# Mutating an antibody Fv against the XerD core-binding domain

The target is the core-binding domain of the tyrosine recombinase XerD from Oceanobacillus iheyensis.

Target sequence: MLEYAIEDFFHFLRIERGLSDNTLSSYKRDLTNYLQYMKDHDKTATWDKISRTDIMGFLYMLKDQGKSTATISRHISSIRSFHQFLI

Starting Fv, numbered sequentially along each chain: VH: EVQLVESGAEVKKPGSSVKVSCKASGDSFESYAISWVRQAPGQGLEWMGGILPVLDVTNYAQKFQGRVTITADESTSTAYMELSSLRSEDTAVYYCARARYYYSSSGRSYYGMFVWGQGTTVTVSS VL: QSALTQPASVSGSLGQSVTISCTGSSSDVANLYSLSWYQQHPGKAPNLMIYDTTRAPGVSNRFSGSKSGNTASLTISGLQAEDEADYYCSSKNINNQRVFGGGTKLTVL

Folding the sequences together gives this model.
């Protein structure tokens, strides 16, 4: 089970930026869903190539599950913040 | 094999702007981050910022915030760095670099600039 | 002044080993997040050598990296003439800004 990239992001947000655990819980939930999608669809968790197809596939899955537009937008924001951390 | 080709050398006057291009070969331009790093004559490397085109996220070095704009055009596989309000201290070689995420043996993720352009010399003189 | 401190120069003879240090001397770089090492020959673009403590693909096993506390080390064994170059460490600070060390000029005697 590979989740260390997300743990590095949370460590950065908590320790280096001083964000609270409450603020981090939203990021954690959203990014855990994102990572689980990649694992469930037999995608290697290769963060070295950020595929548009894989991102769109995740967002379409959320839509198919009946998630609100607000929920999908929040996931996009979390994914963007995570990848901004990586660059 | 991915290659990055930068635009040609520039000579600029103080107060003007410069926009350097960085054209990537190969597929998946939008899926890799492009970073910009400069090097003044006889000096070390200085990170300016980067962009991940697929998500349109940017990160700028605080020193250049307000003067630098980094953009990408997926249709031409080209990234751009524009630096405004040029001063003589901005005389440097400007590199673009393609970056990727690496796993360490501990499973931690690390970011490395694995492919570099040839550099663009920008000279700012009166 | 870079927050990542490297010696300005190091030297070694052919066949020997040298170590180049990189120290995060301020609290905002002491964790050495996203550590990487670059080699730059005169007139050329930098080249990725090490990410964290792992050699980049294609890099000779004469190059090794280590990290302990706030200090990272690049060790080059079996020095060869082509190892003469500038070497830079890089890391992220607490503001998610990438910073480079000041660079180390390696001279092979």
């Amino acid at each position: 089970m590979l989740e260390y990239a997300i743990e590095d992001f949370f460590h950065f947000l908590r320790i280096e930026r001083g964000l609270s655990d409450n603020t981090l819980s939203s990021y954690k939930r959203d990014l855990t869903n994102y990572l689980q999608y990649m694992k469930d669809h037999d995608k290697t968790a290769t963060w070295d190539k950020i595929s548009r197809t894989d991102i769109m596939g995740f967002l379409y899955m959320l839509k198919d599950q009946g998630k609100s537009t607000a929920t999908i937008s929040r996931h996009i924001s979390s994914i963007r913040s995570f990848h901004q951390f990586l660059i | 094999e991915v290659q990055l080709v930068e635009s040609g050398a520039e000579v600029k006057k103080p107060g003007s702007s410069v926009k350097v291009s960085c054209k990537a070969s190969g597929d998946s331009f939008e899926s890799y981050a492009i970073s910009w790093v400069r090097q003044a004559p006889g000096q070390g490397l200085e990170w300016m910022g980067g962009i991940l085109p697929v998500l349109d996220v940017t990160n700028y070095a605080q020193k250049f915030q307000g003067r630098v704009t980094i953009t990408a055009d997926e249709s031409t596989s080209t990234a751009y760095m524009e630096l405004s309000s040029l001063r003589s201290e901005d005389t440097a070689v400007y590199y673009c670099a393609r970056a990727r995420y690496y796993y360490s043996s501990s499973g931690r993720s690390y970011y490395g600039m694995f492919v570099w352009g040839q550099g663009t010399t920008v000279t700012v003189s009166s | 002044q870079s927050a990542l401190t490297q010696p300005a120069s190091v030297s070694g003879s052919l066949g020997q080993s040298v170590t180049i240090s990189c120290t995060g001397s301020s609290s905002d770089v002491a964790n050495l997040y996203s550590l990487s090492w670059y080699q730059q020959h005169p007139g050329k673009a930098p080249n990725l050598m090490i990410y964290d403590t792992t050699r980049a693909p294609g890099v000779s096993n004469r190059f090794s990296g280590s990290k302990s506390g706030n200090t990272a080390s690049l060790t080059i064994s079996g020095l060869q003439a082509e190892d003469e170059a500038d070497y830079y460490c890089s890391s992220k600070n607490i503001n998610n800004q990438r910073v480079f060390g000041g660079g180390t000029k390696l001279t092979v005697l």

All structures and binding outcomes here are computational predictions, and none has been measured.

## CDR-H1 and the light-chain contacts

Were the binder to take on glutamine in place of H:Ser28, predicted binding would stay about the same. (H: and L: mark the binder's heavy and light chains; unprefixed residues are the target's.) The serine hydrogen-bonds to Lys49, while glutamine only grazes Ser51. Nearby, H:Ser31 loses contacts with Lys49 and Ile50 as H:Glu30 picks up Ser51 and Arg52, apparently an even trade. The starting design remains the parent, the best so far on which each mutant is built.

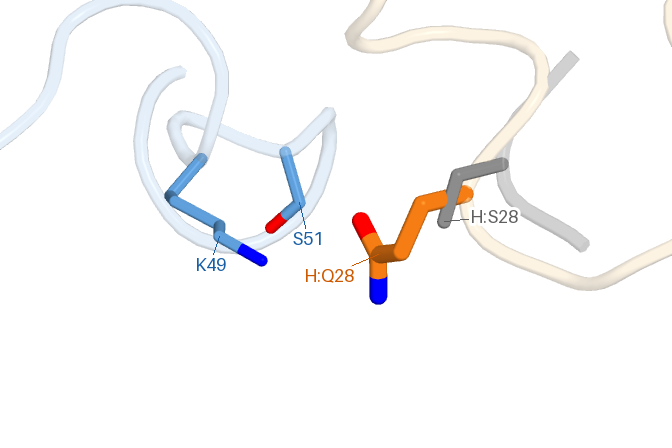
Glutamine (new side chain, orange) in place of H:Ser28 (old, gray), with target residues Lys49 and Ser51 in blue. Dashes in these pictures mark polar contacts in a single prediction; the text goes by what most predictions agree on, which may be fewer bonds.

Per the model, threonine in place of H:Ser28 together with serine in place of L:Asn96 probably leaves affinity much as it was. Threonine also gives up the Lys49 hydrogen bond and merely brushes Asp48. L:Asn96 rests against Phe12 and Phe85, and the shorter serine keeps only Phe12. Neither lost contact looks essential, though a new salt bridge from H:Glu30 to Arg52 may compensate. Neither mutation is kept.

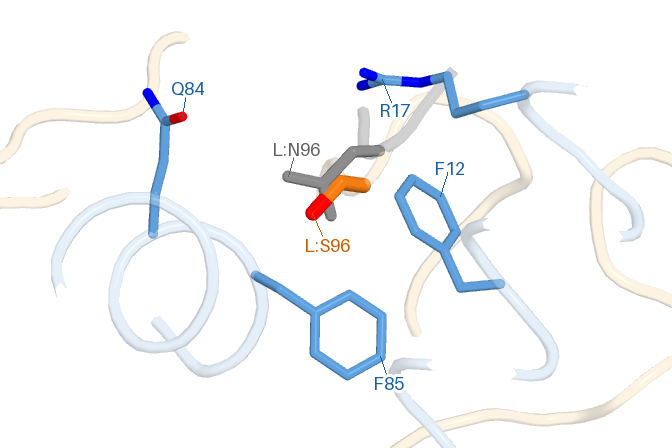
Serine in place of L:Asn96, near Phe12, Arg17, Gln84 and Phe85.

With tyrosine in place of H:Ser31 and methionine in place of H:Tyr111, the Fv is predicted to be an inferior binder. The serine's main chain and side chain both hydrogen-bond to the Ile50 backbone; tyrosine spreads across Asp48 to Ser51 without those bonds. Methionine keeps the Ile87 contact and adds Leu86, but the binder shifts on the target. Bulk at H:31 is a plausible culprit, although the pair cannot be separated here. The parent stays.

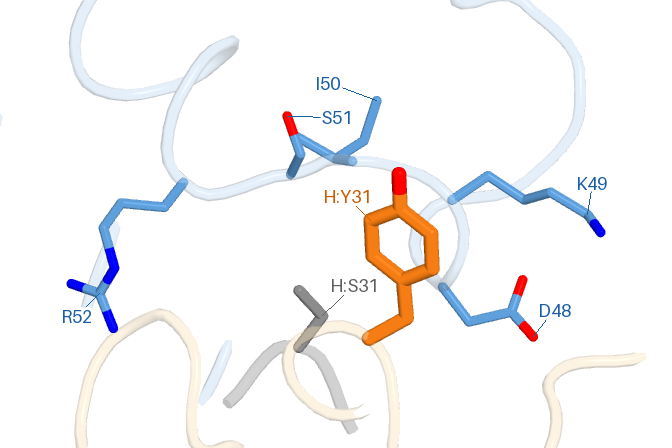
Tyrosine in place of H:Ser31, along the stretch from Asp48 to Arg52.

The mutant with tyrosine in place of L:Ile94 should bind about as well as the parent, and is set aside. Both side chains lean on Glu16, so the ring finds no new partner. The trade between H:Ser31 and H:Glu30 recurs even with this mutation on the other chain, suggesting that CDR-H1 readily rearranges in the predictions.

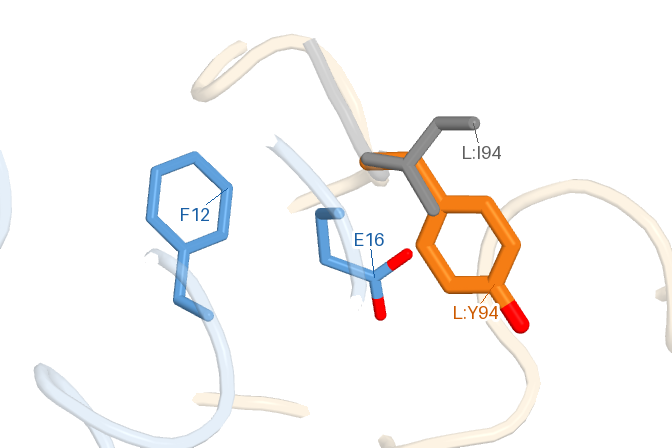
Tyrosine in place of L:Ile94, beside Phe12 and Glu16.

## CDR-H2 and the base of CDR-H3

With tyrosine in place of H:Val54, the modelled complex is less tight than the parent's. Valine sits against Ile50 and Arg52. Tyrosine contacts Ser51, Arg52 and Ile55 and hydrogen-bonds to the Ile50 backbone, which sounds like progress. However, H:Ser31 loses its own bonds to that backbone, and H:Arg100 ends up near the similarly positive Lys49. Those costs may outweigh the added contact, and valine stays.

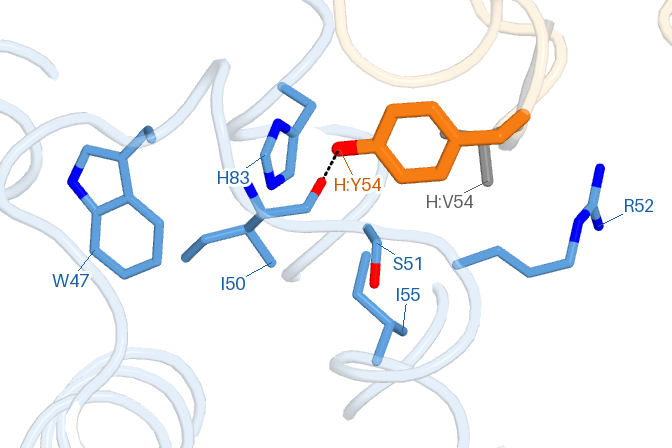
Tyrosine in place of H:Val54, among Ile50, Ser51, Arg52 and Ile55.

The mutant with leucine in place of H:Ala99 behaves as an improved binder in the predictions. Alanine has no consistent contact with the target, whereas leucine reaches Ile87. Bringing two aliphatic side chains together shields both from water, a likely source of the gain. The binder also shifts and CDR-H1 rearranges, so the effect may not be purely local. This mutant becomes the parent.

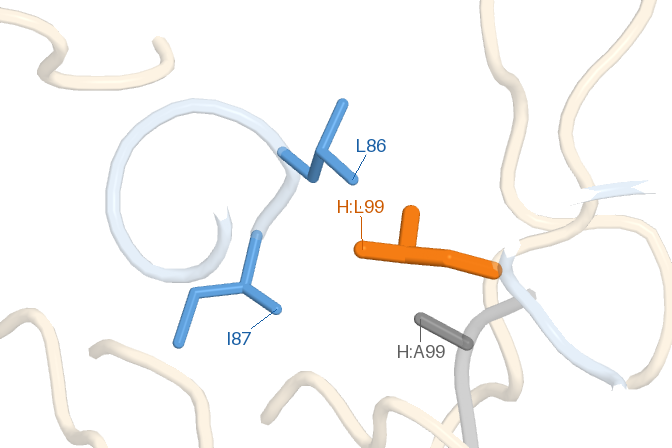
Leucine in place of H:Ala99, next to Leu86 and Ile87.

Were this parent to take on glutamine in place of H:Arg100 and arginine in place of H:Tyr111, the result would be a slight improvement in predicted binding. Glutamine gives up a salt bridge with Asp48 and hardly reaches that residue. At H:111, arginine keeps the tyrosine's contact with Leu86 and adds a hydrogen bond to its backbone. Carbonyls near a helix's C-terminal end often welcome a positive donor, which may explain the gain, but neither mutation is tested alone. Both are carried forward.

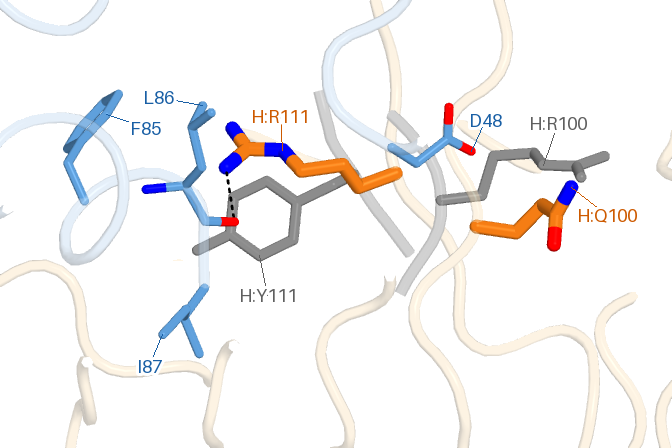
Arginine in place of H:Tyr111 and glutamine in place of H:Arg100, with Asp48, Phe85, Leu86 and Ile87.

Per the model, glutamate in place of H:Asp56 probably does not alter affinity appreciably. Either acid only skims Arg80, so the extra methylene delivers no salt bridge. The parent keeps its aspartate.

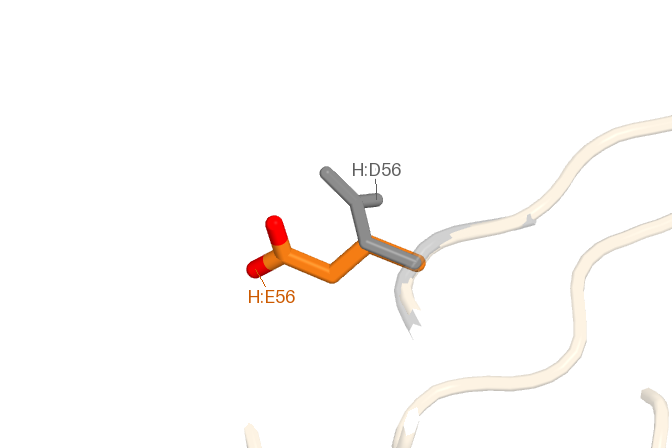
Glutamate in place of H:Asp56, with no target residue near enough to be drawn.

With glutamine in place of H:Val57 and arginine in place of H:Tyr101, the Fv is expected to be a roughly equivalent binder. Glutamine retains valine's contacts with Arg80 and Gln84 and adds hydrogen bonds to both. Arginine stays against Trp47 and forms a salt bridge with Asp48, but drops tyrosine's bond to the Leu86 backbone. Elsewhere, H:Leu99 leaves Ile87 and H:Arg108 loses its salt bridge with Asp8. Gains and losses seem to cancel, and the parent stands.

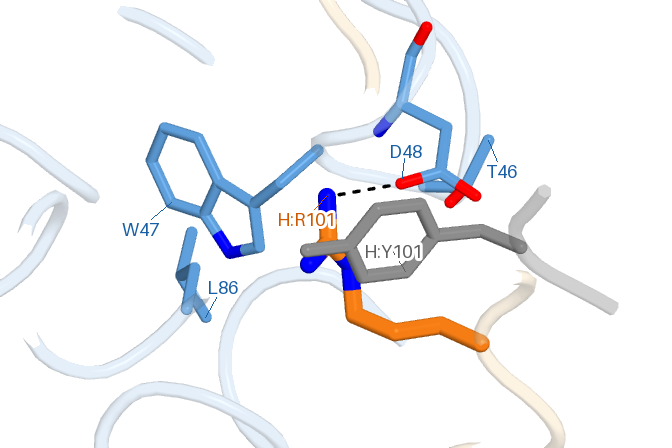
Arginine in place of H:Tyr101, near Thr46, Trp47, Asp48 and Leu86.

## The Asp48 loop and the N-terminal helix

The mutant with tryptophan in place of H:Tyr101 and phenylalanine in place of H:Arg108 should, by the model, bind less tightly than the parent. Tryptophan lies against Trp47, Leu86 and Ile87, but the position's hydrogen bonds to Asp48 and Leu86 disappear. Phenylalanine exchanges the Tyr4 contact and the Asp8 salt bridge for contacts with Ala5, Trp47 and Leu86. More hydrophobic contact apparently fails to repay the lost polar interactions, though either mutation could be responsible. Both are dropped.

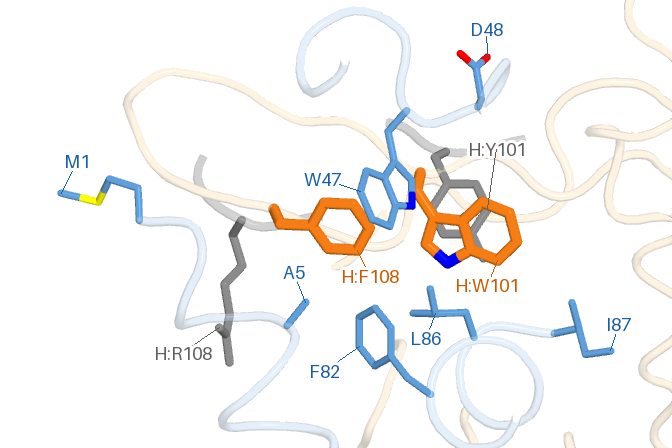
Tryptophan in place of H:Tyr101 and phenylalanine in place of H:Arg108, with Ala5, Trp47, Asp48, Leu86 and Ile87.

With histidine in place of H:Ser31, the complex is computed to be weaker than the parent's. Histidine preserves serine's Lys49 contact and bond to the Ile50 backbone, and adds a bond to the Asp48 backbone. Its neighbours fare worse: H:Glu30 loses contacts with Ser51 and Arg52, and H:Val54 no longer rests against Arg52. Together with the earlier tyrosine mutant, this suggests that a ring here disturbs the surrounding fit. Serine stays.

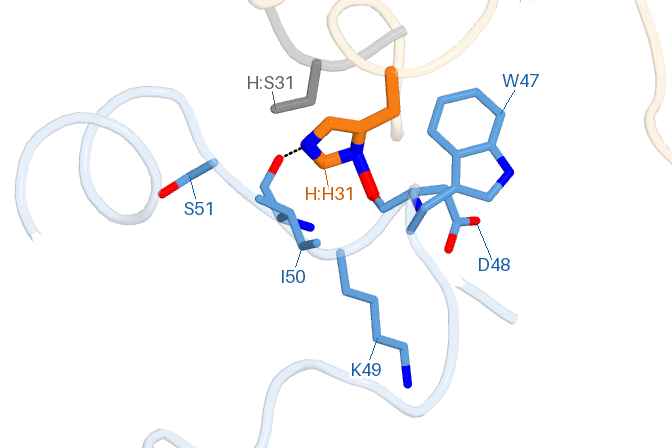
Histidine in place of H:Ser31, along the loop from Trp47 to Ser51.

The mutant with serine in place of H:Gly107 behaves as a slightly improved binder in the model. Glycine makes a main-chain hydrogen bond with Met1, while serine instead settles against Tyr4. A contact on the helix may be worth more than one at the chain's tip, or serine may make the loop less flexible. This mutant becomes the parent.

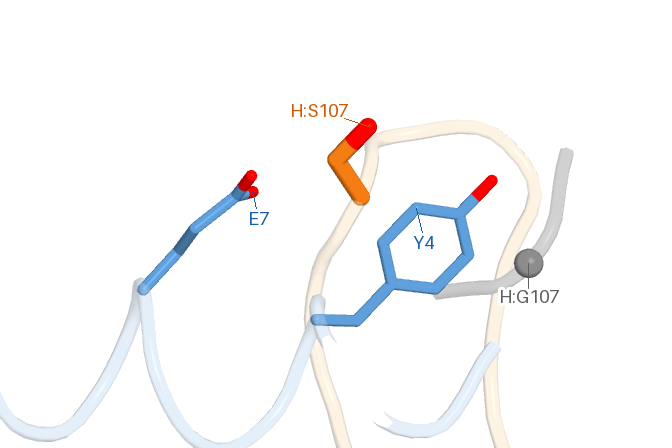
Serine in place of H:Gly107, near Tyr4 and Glu7, with the old binder superimposed on the new pose.

Were the binder to take on histidine in place of H:Tyr32, no real change in binding would be expected. Tyrosine scarcely meets Asp48, whereas histidine sits against it and hydrogen-bonds to its backbone. Meanwhile, the bonds from H:Ser31 to Ile50 and from H:Val54 to Arg52 are lost, plausibly offsetting that gain. The mutation is not kept.

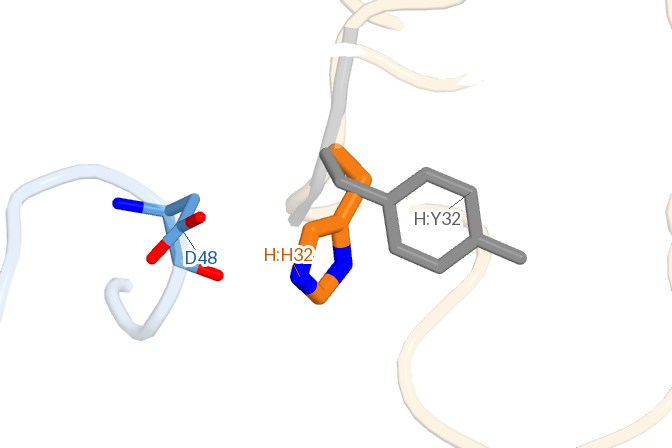
Histidine in place of H:Tyr32, beside Asp48.

Per the model, histidine in place of H:Tyr101 probably leaves affinity about where it is. In this parent, tyrosine contacts Trp47, Asp48 and Leu86. The smaller histidine loses Trp47 but keeps the others, and its backbone hydrogen-bonds to Asp48. H:Arg111 also loses a bond to the Phe85 backbone. The position seems to accept either ring, and the parent is unchanged.

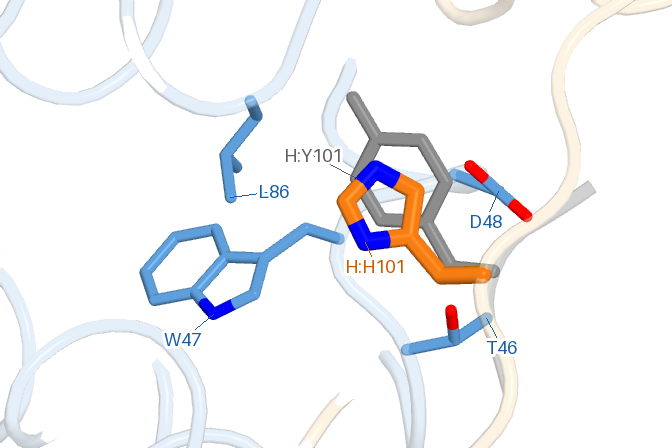
Histidine in place of H:Tyr101, near Thr46, Trp47, Asp48 and Leu86.

## The interface as a whole

The best design carries leucine in place of H:Ala99, glutamine in place of H:Arg100, serine in place of H:Gly107 and arginine in place of H:Tyr111, all in CDR-H3. It is predicted to bind far better than the starting Fv, with a confidently modelled interface.

Final sequence: VH: EVQLVESGAEVKKPGSSVKVSCKASGDSFESYAISWVRQAPGQGLEWMGGILPVLDVTNYAQKFQGRVTITADESTSTAYMELSSLRSEDTAVYYCARLQYYYSSSSRSYRGMFVWGQGTTVTVSS VL: QSALTQPASVSGSLGQSVTISCTGSSSDVANLYSLSWYQQHPGKAPNLMIYDTTRAPGVSNRFSGSKSGNTASLTISGLQAEDEADYYCSSKNINNQRVFGGGTKLTVL

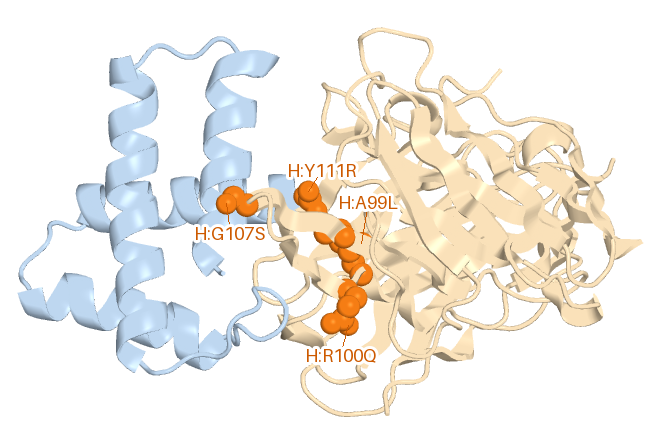
The whole final complex, with the target pale blue, the binder pale orange and side chains that differ from the start as orange spheres.

The predictions favor hydrophobic cover for the target's C-terminal end. The clearest single gain is leucine at H:99 against Ile87, which H:Leu52 and H:Val57 also contact. H:Leu55, never varied, covers Ile55, Ile79 and His83. Hydrogen-bond donors appear to suit the backbone around Phe85, where H:Arg111, L:Lys92 and L:Asn96 gather, though the arginine's slight benefit is established only alongside H:Gln100.

Around that patch, the modelled interface pairs opposite charges: H:Arg108 with Asp8, H:Arg98 with Asp48 and H:Glu74 with Arg52. None of these is tested in isolation. Serine is slightly preferred to glycine at H:107, beside Tyr4, while H:28, H:32, H:56 and L:94 tolerate the mutations tried, and H:101 takes tyrosine or histidine.

Facing Lys49 to Arg52, the predictions favor compact side chains, serine at H:31 and valine at H:54. They argue against rings at either position, and against combining tryptophan at H:101 with phenylalanine at H:108. Above all, they suggest judging a larger side chain by what its neighbours lose as well as by what it gains.